Design review: a nanobody against archaeal ribosomal protein L30

The target is 50S ribosomal protein L30 from Archaea; the chain used may be one domain of it.

Target sequence: MKIAIVKVRGRRNISPRIAKTLELLNLERTNNCVVIEDTPQNMGMVQVCKDYITYGPIGEKTLFELLRKRGEKGGRKLREVMEEEEIKQATSKIMHEEKVQNFADPVFRLHPPGKGYKNIKKPAPEGDLGRRNEMDSLVKKMM
Starting nanobody, numbered sequentially along the chain: QVQLQESGGGLVQPGGSLRLSCAASGTIDDSFLMGWYRQAPGKERELVASILGDSITYYAESVEGRFTISRDNVKNTLYLQMNSLKPEDTAMYYCRDGFSRSWGQGTQVTVSS

Predicted complex (target, then binder):
Amino acid sequence: MKIAIVKVRGRRNISPRIAKTLELLNLERTNNCVVIEDTPQNMGMVQVCKDYITYGPIGEKTLFELLRKRGEKGGRKLREVMEEEEIKQATSKIMHEEKVQNFADPVFRLHPPGKGYKNIKKPAPEGDLGRRNEMDSLVKKMM
Amino acid sequence: QVQLQESGGGLVQPGGSLRLSCAASGTIDDSFLMGWYRQAPGKERELVASILGDSITYYAESVEGRFTISRDNVKNTLYLQMNSLKPEDTAMYYCRDGFSRSWGQGTQVTVSS
């Protein structure tokens, strides 16, 4: 299953283990987003970083808009070099079997969500950290 | 700029096969998208097939299962193997490089009895 992961906070006091894990996930900057498979290995890394990220399932429609609006490869926007039907097919392939990095740069640099985060120091639903079911709505606010 | 030259078009009977080639002059980024488009008289140019890198392919629904796109990065050549050709496949076929946004001159494919 594909999940989106967003880094919601940065800090100076981050432990070396957590910092390295965020680096391995390509989540070094706040508001960066990656879309990866929920493998045991990936979920282990997510658990290490749980106090700095939010994550959850991403829908195919949201991934399509993410690729179309924010996707890049080789310093160019995907929408400049791919037809909409090609992006749609890439989206379908990513949702079923392929990795984002086969089609685009592995990280999406997003804006802060409209109206900001709720609380970056508390878990969902009261704050922003950890697993959420409504990941699509967050990602859409950040495009 | 990349210059592209198509070849391999011609007249063929329905059910026949052709292999189109697109030779590129210059450096092609093999991690970028290349594709075949076609334009029939009075119609808009349409995407037929594309390939990203060496194995990630897209096919238009009208040609899926009949056409195969491939590339040879050593020869800087893009191919389109067209099998089970139909009269509706008749068009001018163009090669495109997504990185440079370059087009070739086109090669005519005519499927007619």
């Amino acid at each position: 299953m594909k999940i989106a992961i967003v880094k919601v906070r940065g800090r100076r006091n981050i432990s070396p283990r957590i910092a390295k894990t965020l680096e391995l996930l390509n989540l070094e900057r706040t508001n960066n987003c990656v879309v990866i498979e929920d493998t045991p290995q990936n979920m282990g890394m997510v658990q290490v970083c749980k106090d700095y990220i939010t994550y959850g399932p991403i829908g195919e429609k949201t991934l399509f808009e993410l690729l179309r609006k924010r996707g890049e490869k080789g310093g160019r926007k995907l929408r400049e070099v791919m037809e909409e039907e090609e992006i749609k097919q890439a989206t379908s392939k990513i949702m079923h079997e392929e990795k984002v990095q086969n089609f685009a740069d592995p990280v999406f640099r997003l804006h802060p969500p409209g109206k900001g985060y709720k609380n970056i120091k508390k878990p969902a639903p009261e704050g922003d950290l950890g697993r959420r079911n409504e990941m699509d709505s967050l990602v859409k606010k950040m495009m | 700029q990349v210059q592209l030259q198509e070849s391999g078009g011609g007249l063929v009977q329905p059910g026949g096969s052709l292999r189109l080639s697109c030779a590129a002059s210059g450096t092609i980024d093999d991690s970028f998208l290349m594709g075949w488009y076609r334009q029939a008289p009075g119609k808009e140019r349409e995407l037929v097939a594309s390939i990203l890198g060496d194995s990630i392919t897209y096919y238009a629904e009208s040609v899926e299962g009949r056409f195969t796109i491939s590339r040879d990065n050593v020869k800087n050549t893009l191919y389109l193997q067209m099998n089970s050709l139909k009269p509706e496949d008749t068009a001018m076929y163009y090669c495109r490089d997504g990185f440079s946004r370059s087009w070739g001159q086109g090669t005519q494919v005519t499927v007619s009895s």

The structures and the outcomes below are a prediction model's view of the interface, computed and never measured in a lab.

The first trial changed three residues of the binder's second loop (CDR2): S50T/L52S/Y58R. The variant is predicted to bind more weakly than the starting design, so the parent sequence stayed as it was. Neither the old nor the new side chains had a reliable modelled placement on the target, so there are no contacts to explain the drop, and none of the three changes can be singled out.

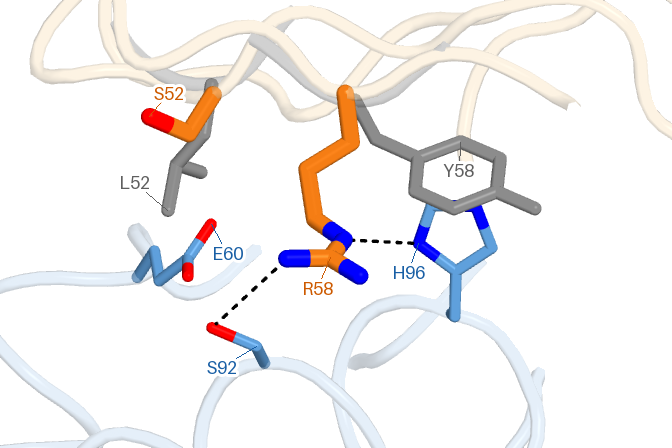
Close-up of Y58R and L52S, with the old side chains in gray, the new ones in orange and target residues Glu60, Ser92 and His96 in blue. Dashes in these pictures mark polar contacts in a single prediction; the discussion ignores those that don't recur across predictions.

The second trial returned to two of those positions with L52Y/Y58F. It is predicted to bind far more tightly, and it became the parent sequence. The binder now had a clear modelled placement. Its Phe58 packed against the target's Met82, Glu86, Gln89, Ala90, Lys93 and Phe103, while its Tyr52 packed against the target's Met82 and Phe103 and hydrogen-bonded to the backbone of Phe103. Two aromatic side chains probably suit the greasy Met82 and Phe103, though the trial doesn't separate their effects.

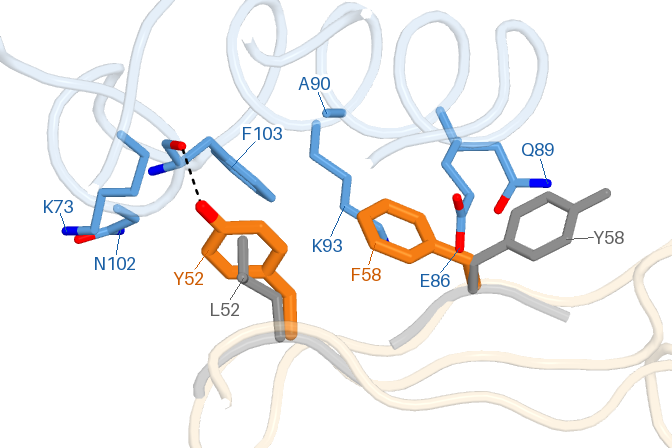
Close-up of Y58F and L52Y with target residues Lys73, Glu86, Gln89, Ala90, Lys93, Asn102 and Phe103.

Next came L33F/I56V/F58I, one change in the first loop (CDR1) and two in CDR2. The variant is predicted to bind more weakly, and the parent sequence was kept. Phe33 held the old contacts with the target's Met82 and Glu86 and added Val81. Val56 kept Phe103 but exchanged Lys93 for Glu98 and Asn102. The clearest loss was at 58, where Ile no longer touched the target's Met82, Glu86 or Phe103. A smaller, non-aromatic side chain may cover this patch less well, but the three changes were made together.

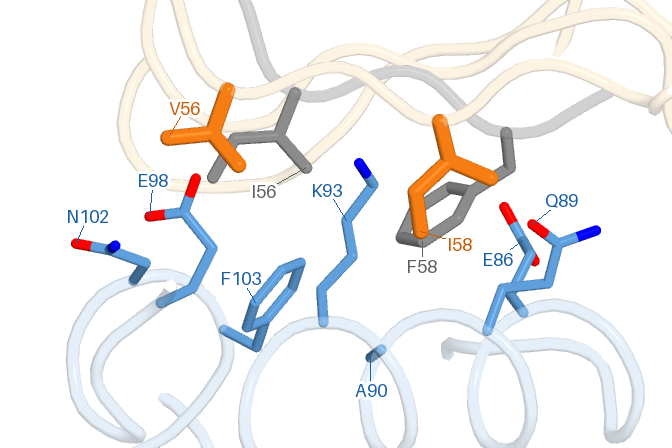
Close-up of F58I and I56V with target residues Glu86, Gln89, Ala90, Lys93, Glu98, Asn102 and Phe103.

The trial after that combined F32L in CDR1 with F58G in CDR2. It is predicted to bind far more weakly and was not carried forward. In the parent sequence, Phe32 packed on the target's Lys73, and Phe58 covered its broad patch from Met82 to Phe103. In the variant the model found no dependable placement for either position. Glycine has no side chain to fill that patch, which probably hurt, although the share due to Leu32 is unknown.

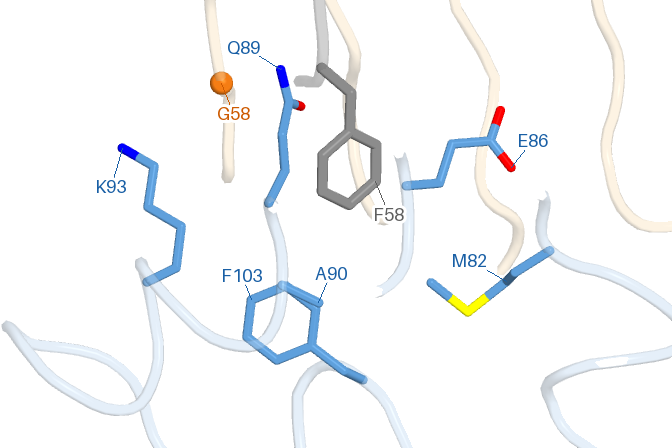
Close-up of F58G with target residues Met82, Glu86, Gln89, Ala90, Lys93 and Phe103.

R96Q/F99Y moved attention to the third loop (CDR3). This pair is predicted to bind far more weakly, leaving the parent sequence in place. Before the change, Arg96 made only slight contact with the target's Val81 and Glu83, while Phe99 packed on Lys73 and Val81 and its backbone hydrogen-bonded to Arg76. Afterwards, neither residue had a trustworthy modelled position. Gln96 gives up a positive charge near Glu83 and Tyr99 adds a polar group near Val81; either might matter, and the trial can't say which.

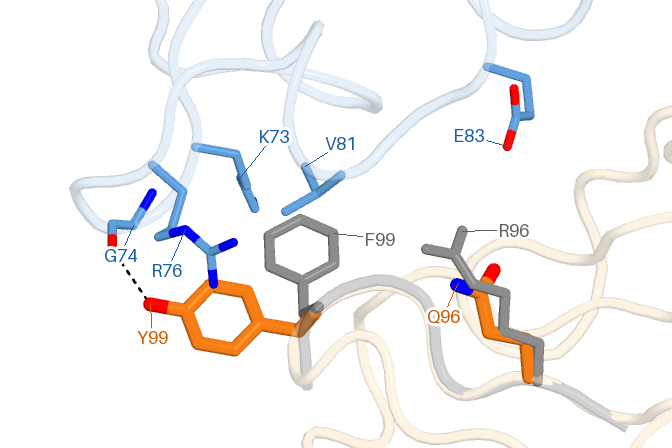
Close-up of F99Y and R96Q with target residues Lys73, Gly74, Arg76, Val81 and Glu83.

A single change, F99K, then tested that CDR3 position alone. It is predicted to bind far more weakly, so the parent sequence again stood. The backbone of Lys99 kept its hydrogen bond to the target's Arg76, but the side chain lost its packing on Lys73 and Val81. Putting a positive charge beside the target's Lys73 and Arg76 is a likely reason.

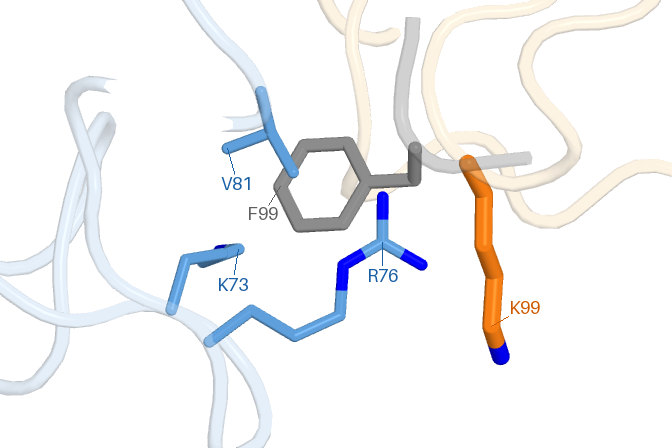
Close-up of F99K with target residues Lys73, Arg76 and Val81.

Y52S/F58Y/F99I altered two CDR2 residues and one in CDR3. The outcome was a variant predicted to bind far more weakly, and it was set aside. All three parent residues had been in contact: Tyr52 with the target's Met82 and Phe103, Phe58 with its wide patch, and Phe99 with Lys73, Val81 and Arg76. None of the replacements kept a reliable modelled contact. Small, polar Ser52 offers little to pack on Met82 and Phe103, which may be part of the problem, but the blame can't be divided.

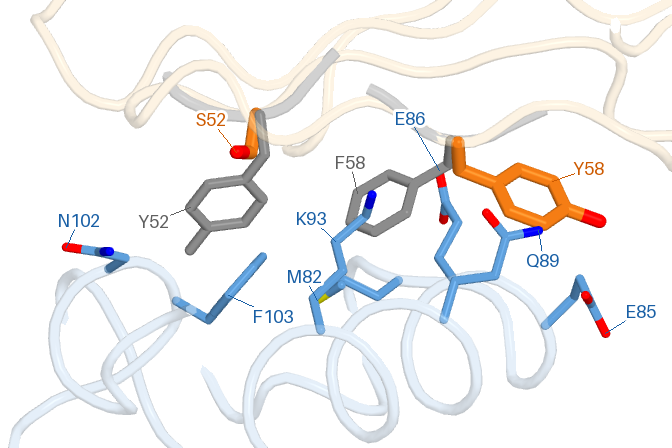
Close-up of F58Y and Y52S, with the variant laid onto the earlier design's pose and target residues Met82, Glu85, Glu86, Gln89, Lys93, Asn102 and Phe103.

In the following trial, I56W/T57V changed neighboring residues in CDR2. The variant is predicted to bind about as tightly as the parent sequence, which was retained. Trp56 gave up the target's Lys93, kept Phe103, and gained packing on Glu98 and Asn102 plus a hydrogen bond to Glu98. At 57, the backbone hydrogen bond to the target's Lys93 survived the change of side chain. Gains and losses at 56 may simply have offset each other.

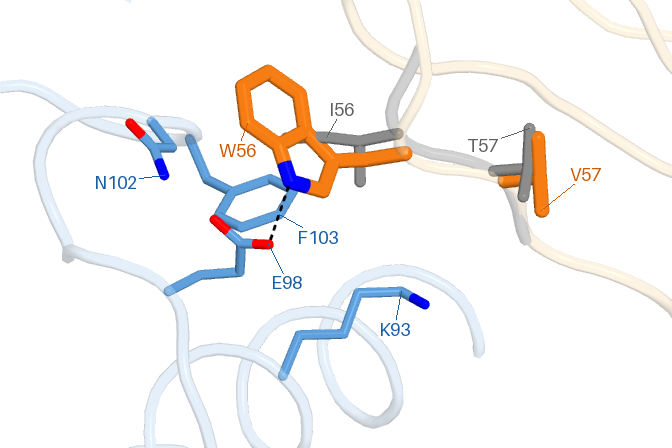
Close-up of I56W and T57V with target residues Lys93, Glu98, Asn102 and Phe103.

Y52E/F58H/F99M revisited three contact positions at once. It is predicted to bind far more weakly, and the parent sequence did not change. Again the contacts of Tyr52, Phe58 and Phe99 with the target had no dependable counterpart in the variant. Glu52 places a charge where Tyr had packed on the target's Met82 and Phe103, a plausible cost, but the other two changes prevent a firm assignment.

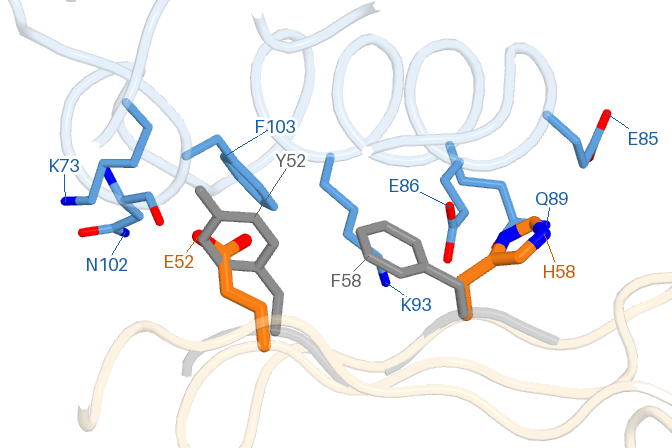
Close-up of F58H and Y52E, with the variant laid onto the earlier design's pose and target residues Lys73, Glu85, Glu86, Gln89, Lys93, Asn102 and Phe103.

S50Y/G98H paired a CDR2 change with one in CDR3. The variant is predicted to bind far more weakly and was dropped. Tyr50 packed on the target's Glu86 but lost the hydrogen bond that Ser50 had made to it. His98 gained hydrogen bonds to Glu86 and to the backbone of Val81, where Gly98 had made only slight contact. The binder's Phe58 lost its packing on Glu86, so the bulkier residues may have crowded this spot. Even so, the contacts don't fully account for so large a drop.

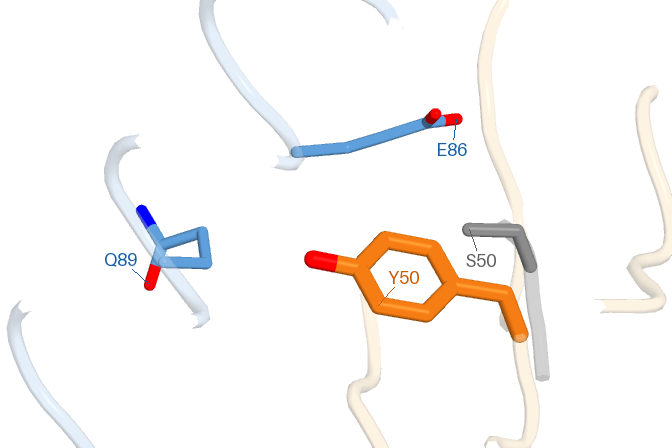
Close-up of S50Y with target residues Glu86 and Gln89.

The next change, L33P in CDR1, was made alone. It is predicted to bind more weakly, and the parent sequence was kept. Leu33 had packed on the target's Met82 and Glu86; Pro33 held only Met82. Elsewhere, the binder's Phe99 lost its packing on Lys73 and Val81, and its Tyr37 lost a hydrogen bond to Glu83. The smaller proline may have reached less of the target here.

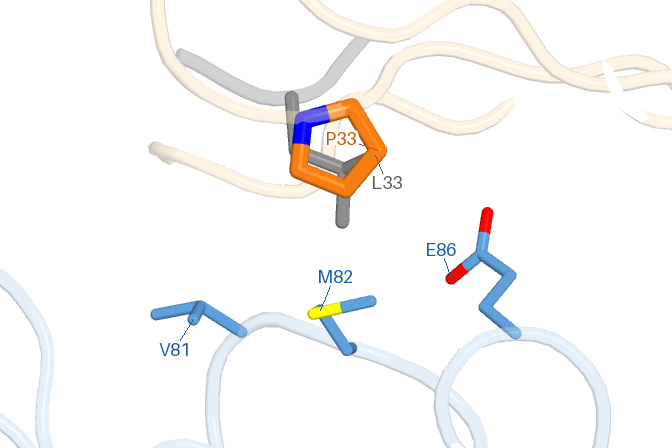
Close-up of L33P with target residues Val81, Met82 and Glu86.

F32Y, also in CDR1 and also alone, adds one hydroxyl group to the ring. It is predicted to bind more tightly and became the new parent sequence. Both Phe32 and Tyr32 packed on the target's Lys73, and the only listed gain was the binder's Phe99 packing on Arg76. The extra polar group may suit this charged edge of the target, but the contacts barely explain the improvement.

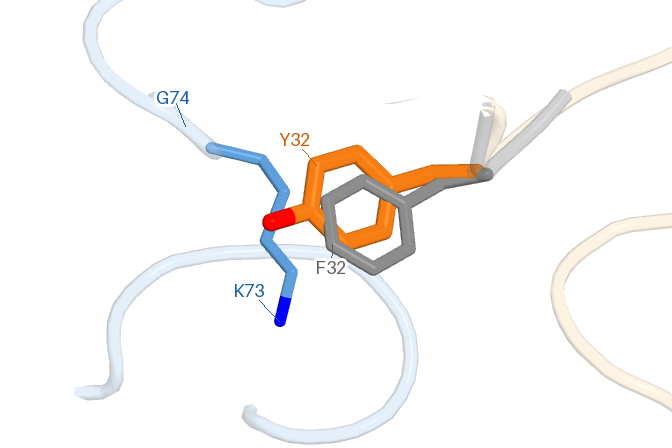
Close-up of F32Y with target residues Lys73 and Gly74.

L33P was then tried again on the new parent sequence, joined by Y52L. The pair is predicted to bind about as tightly as its parent, which stayed in place. This time Pro33 kept both Met82 and Glu86. Leu52 still packed on the target's Phe103 but lost Met82 and the hydrogen bond to the backbone of Phe103. Leucine is nonpolar enough to suit Phe103, which may have limited the cost.

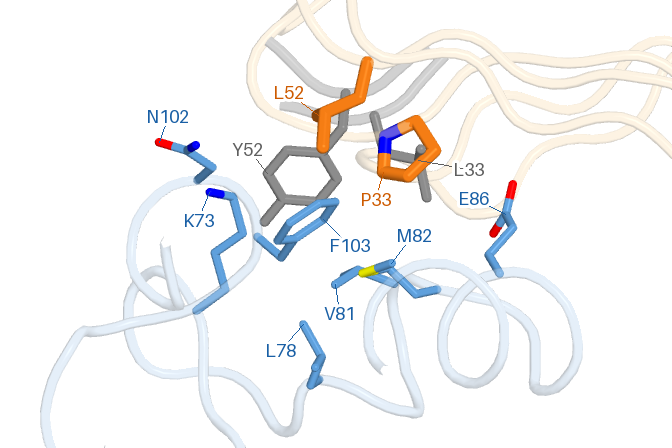
Close-up of Y52L and L33P with target residues Lys73, Leu78, Val81, Met82, Glu86, Asn102 and Phe103.

The same pair returned with one addition, as S31I/L33P/Y52L. This variant is predicted to bind more tightly, and it replaced the parent sequence. Ile31 made only slight contact with the target's Lys73 and Gly74, where Ser31 had made none that lasted. The binder's Tyr32 now hydrogen-bonded to the backbone of both residues and packed on Arg76, while Phe99 lost its contacts with Lys73 and Arg76. Since the pair without S31I came out about even, Ile31 probably tipped the balance in this setting.

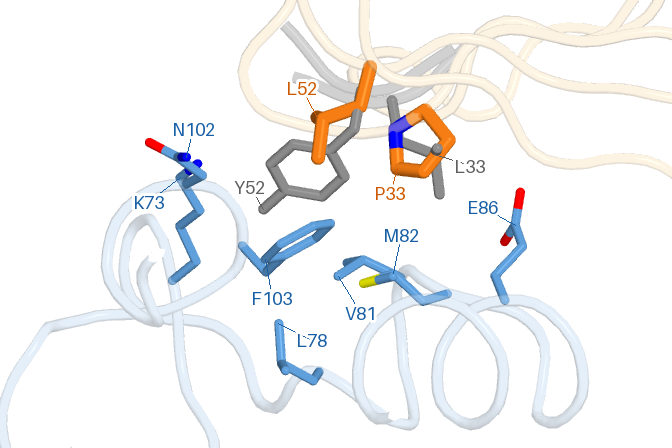
Close-up of Y52L and L33P with target residues Lys73, Leu78, Val81, Met82, Glu86, Asn102 and Phe103.

Y32W put a larger aromatic ring at the CDR1 position next to Ile31. It is predicted to bind more weakly, so the parent sequence remained. Trp32 kept the packing on the target's Lys73, Arg76 and Val81 and added Leu78, but lost Tyr32's hydrogen bonds to the backbone of Lys73 and Gly74. That loss is the likeliest reason, since packing did not shrink.

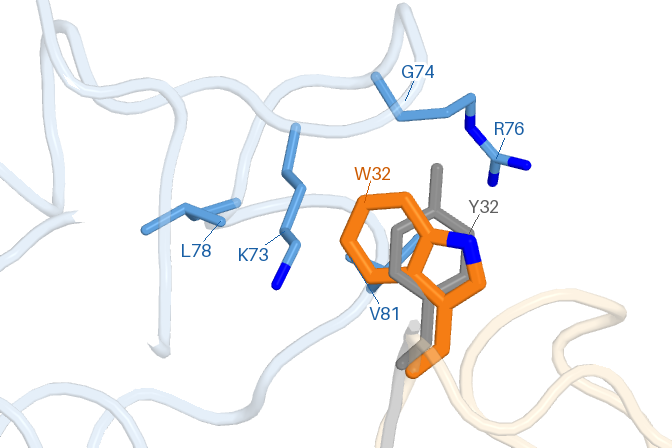
Close-up of Y32W with target residues Lys73, Gly74, Arg76, Leu78 and Val81.

I56H/Y59L/R101W spread three changes over CDR2 and CDR3. The combination is predicted to bind more weakly and was not adopted. His56 kept the target's Asn102 and Phe103 but lost Lys93. Residue 59 kept its backbone hydrogen bond to Gln89. Trp101 packed on the target's Glu80, replacing an arginine that had sat near the like-charged Arg76. Polar His56 may fit less well than Ile, but the contacts give no clear account of the result.

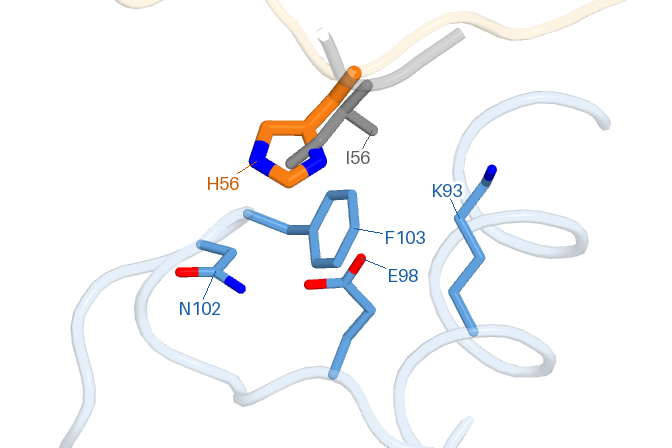
Close-up of I56H with target residues Lys93, Glu98, Asn102 and Phe103.

The best design overall is therefore the S31I/L33P/Y52L variant, predicted to bind far more tightly than the starting nanobody. It differs from that start by S31I, F32Y, L33P and Y58F, because position 52 came back to its original leucine.

Final nanobody: QVQLQESGGGLVQPGGSLRLSCAASGTIDDIYPMGWYRQAPGKERELVASILGDSITFYAESVEGRFTISRDNVKNTLYLQMNSLKPEDTAMYYCRDGFSRSWGQGTQVTVSS

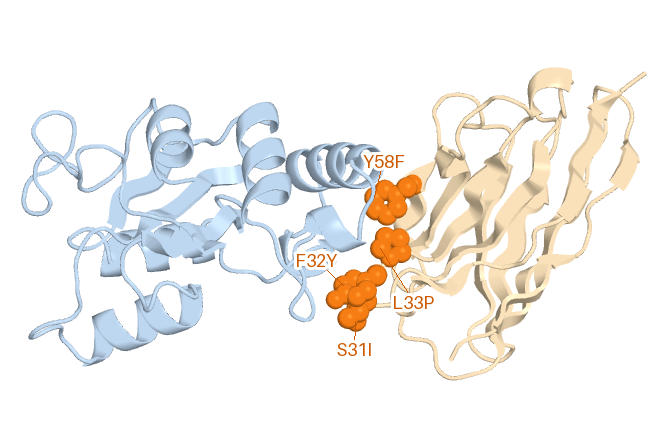
The whole final complex, with the target in pale blue, the binder in pale orange and the side chains that differ from the start as orange spheres.

The predictions favor a binder that covers the target's Met82 and Phe103 with nonpolar or aromatic side chains and meets the surrounding charged and polar groups with a few hydrogen bonds. Binder position 58 appears to carry the most contact and favors Phe; Ile, Gly, Tyr and His all appeared in weaker variants, though always alongside other changes. Position 32 favors Tyr, which beat both Phe and Trp in single changes. Position 52 accepts Tyr or Leu, while Ser and Glu came only in weaker combinations. At 56, Ile is a sound choice and Trp came out even alongside T57V; Val and His were in weaker sets. Ser50, which hydrogen-bonds to the target's Glu86, is worth keeping. Pro33 depends on its surroundings: it was weaker alone, but acceptable beside Tyr32 and Leu52. Ile31 seems to help there.

At position 99, avoid lysine, which alone made the predicted binding far weaker near the target's Lys73 and Arg76. Tyr, Ile and Met there also came in much weaker combinations. All of those tests predate the final sequence, in which Phe99 makes less contact, so its present weight is uncertain. The backbone hydrogen bonds from 57 and 59 survived side-chain changes, which makes these positions candidates for further single changes. Arg101, close to the target's Arg76, also deserves a test of its own.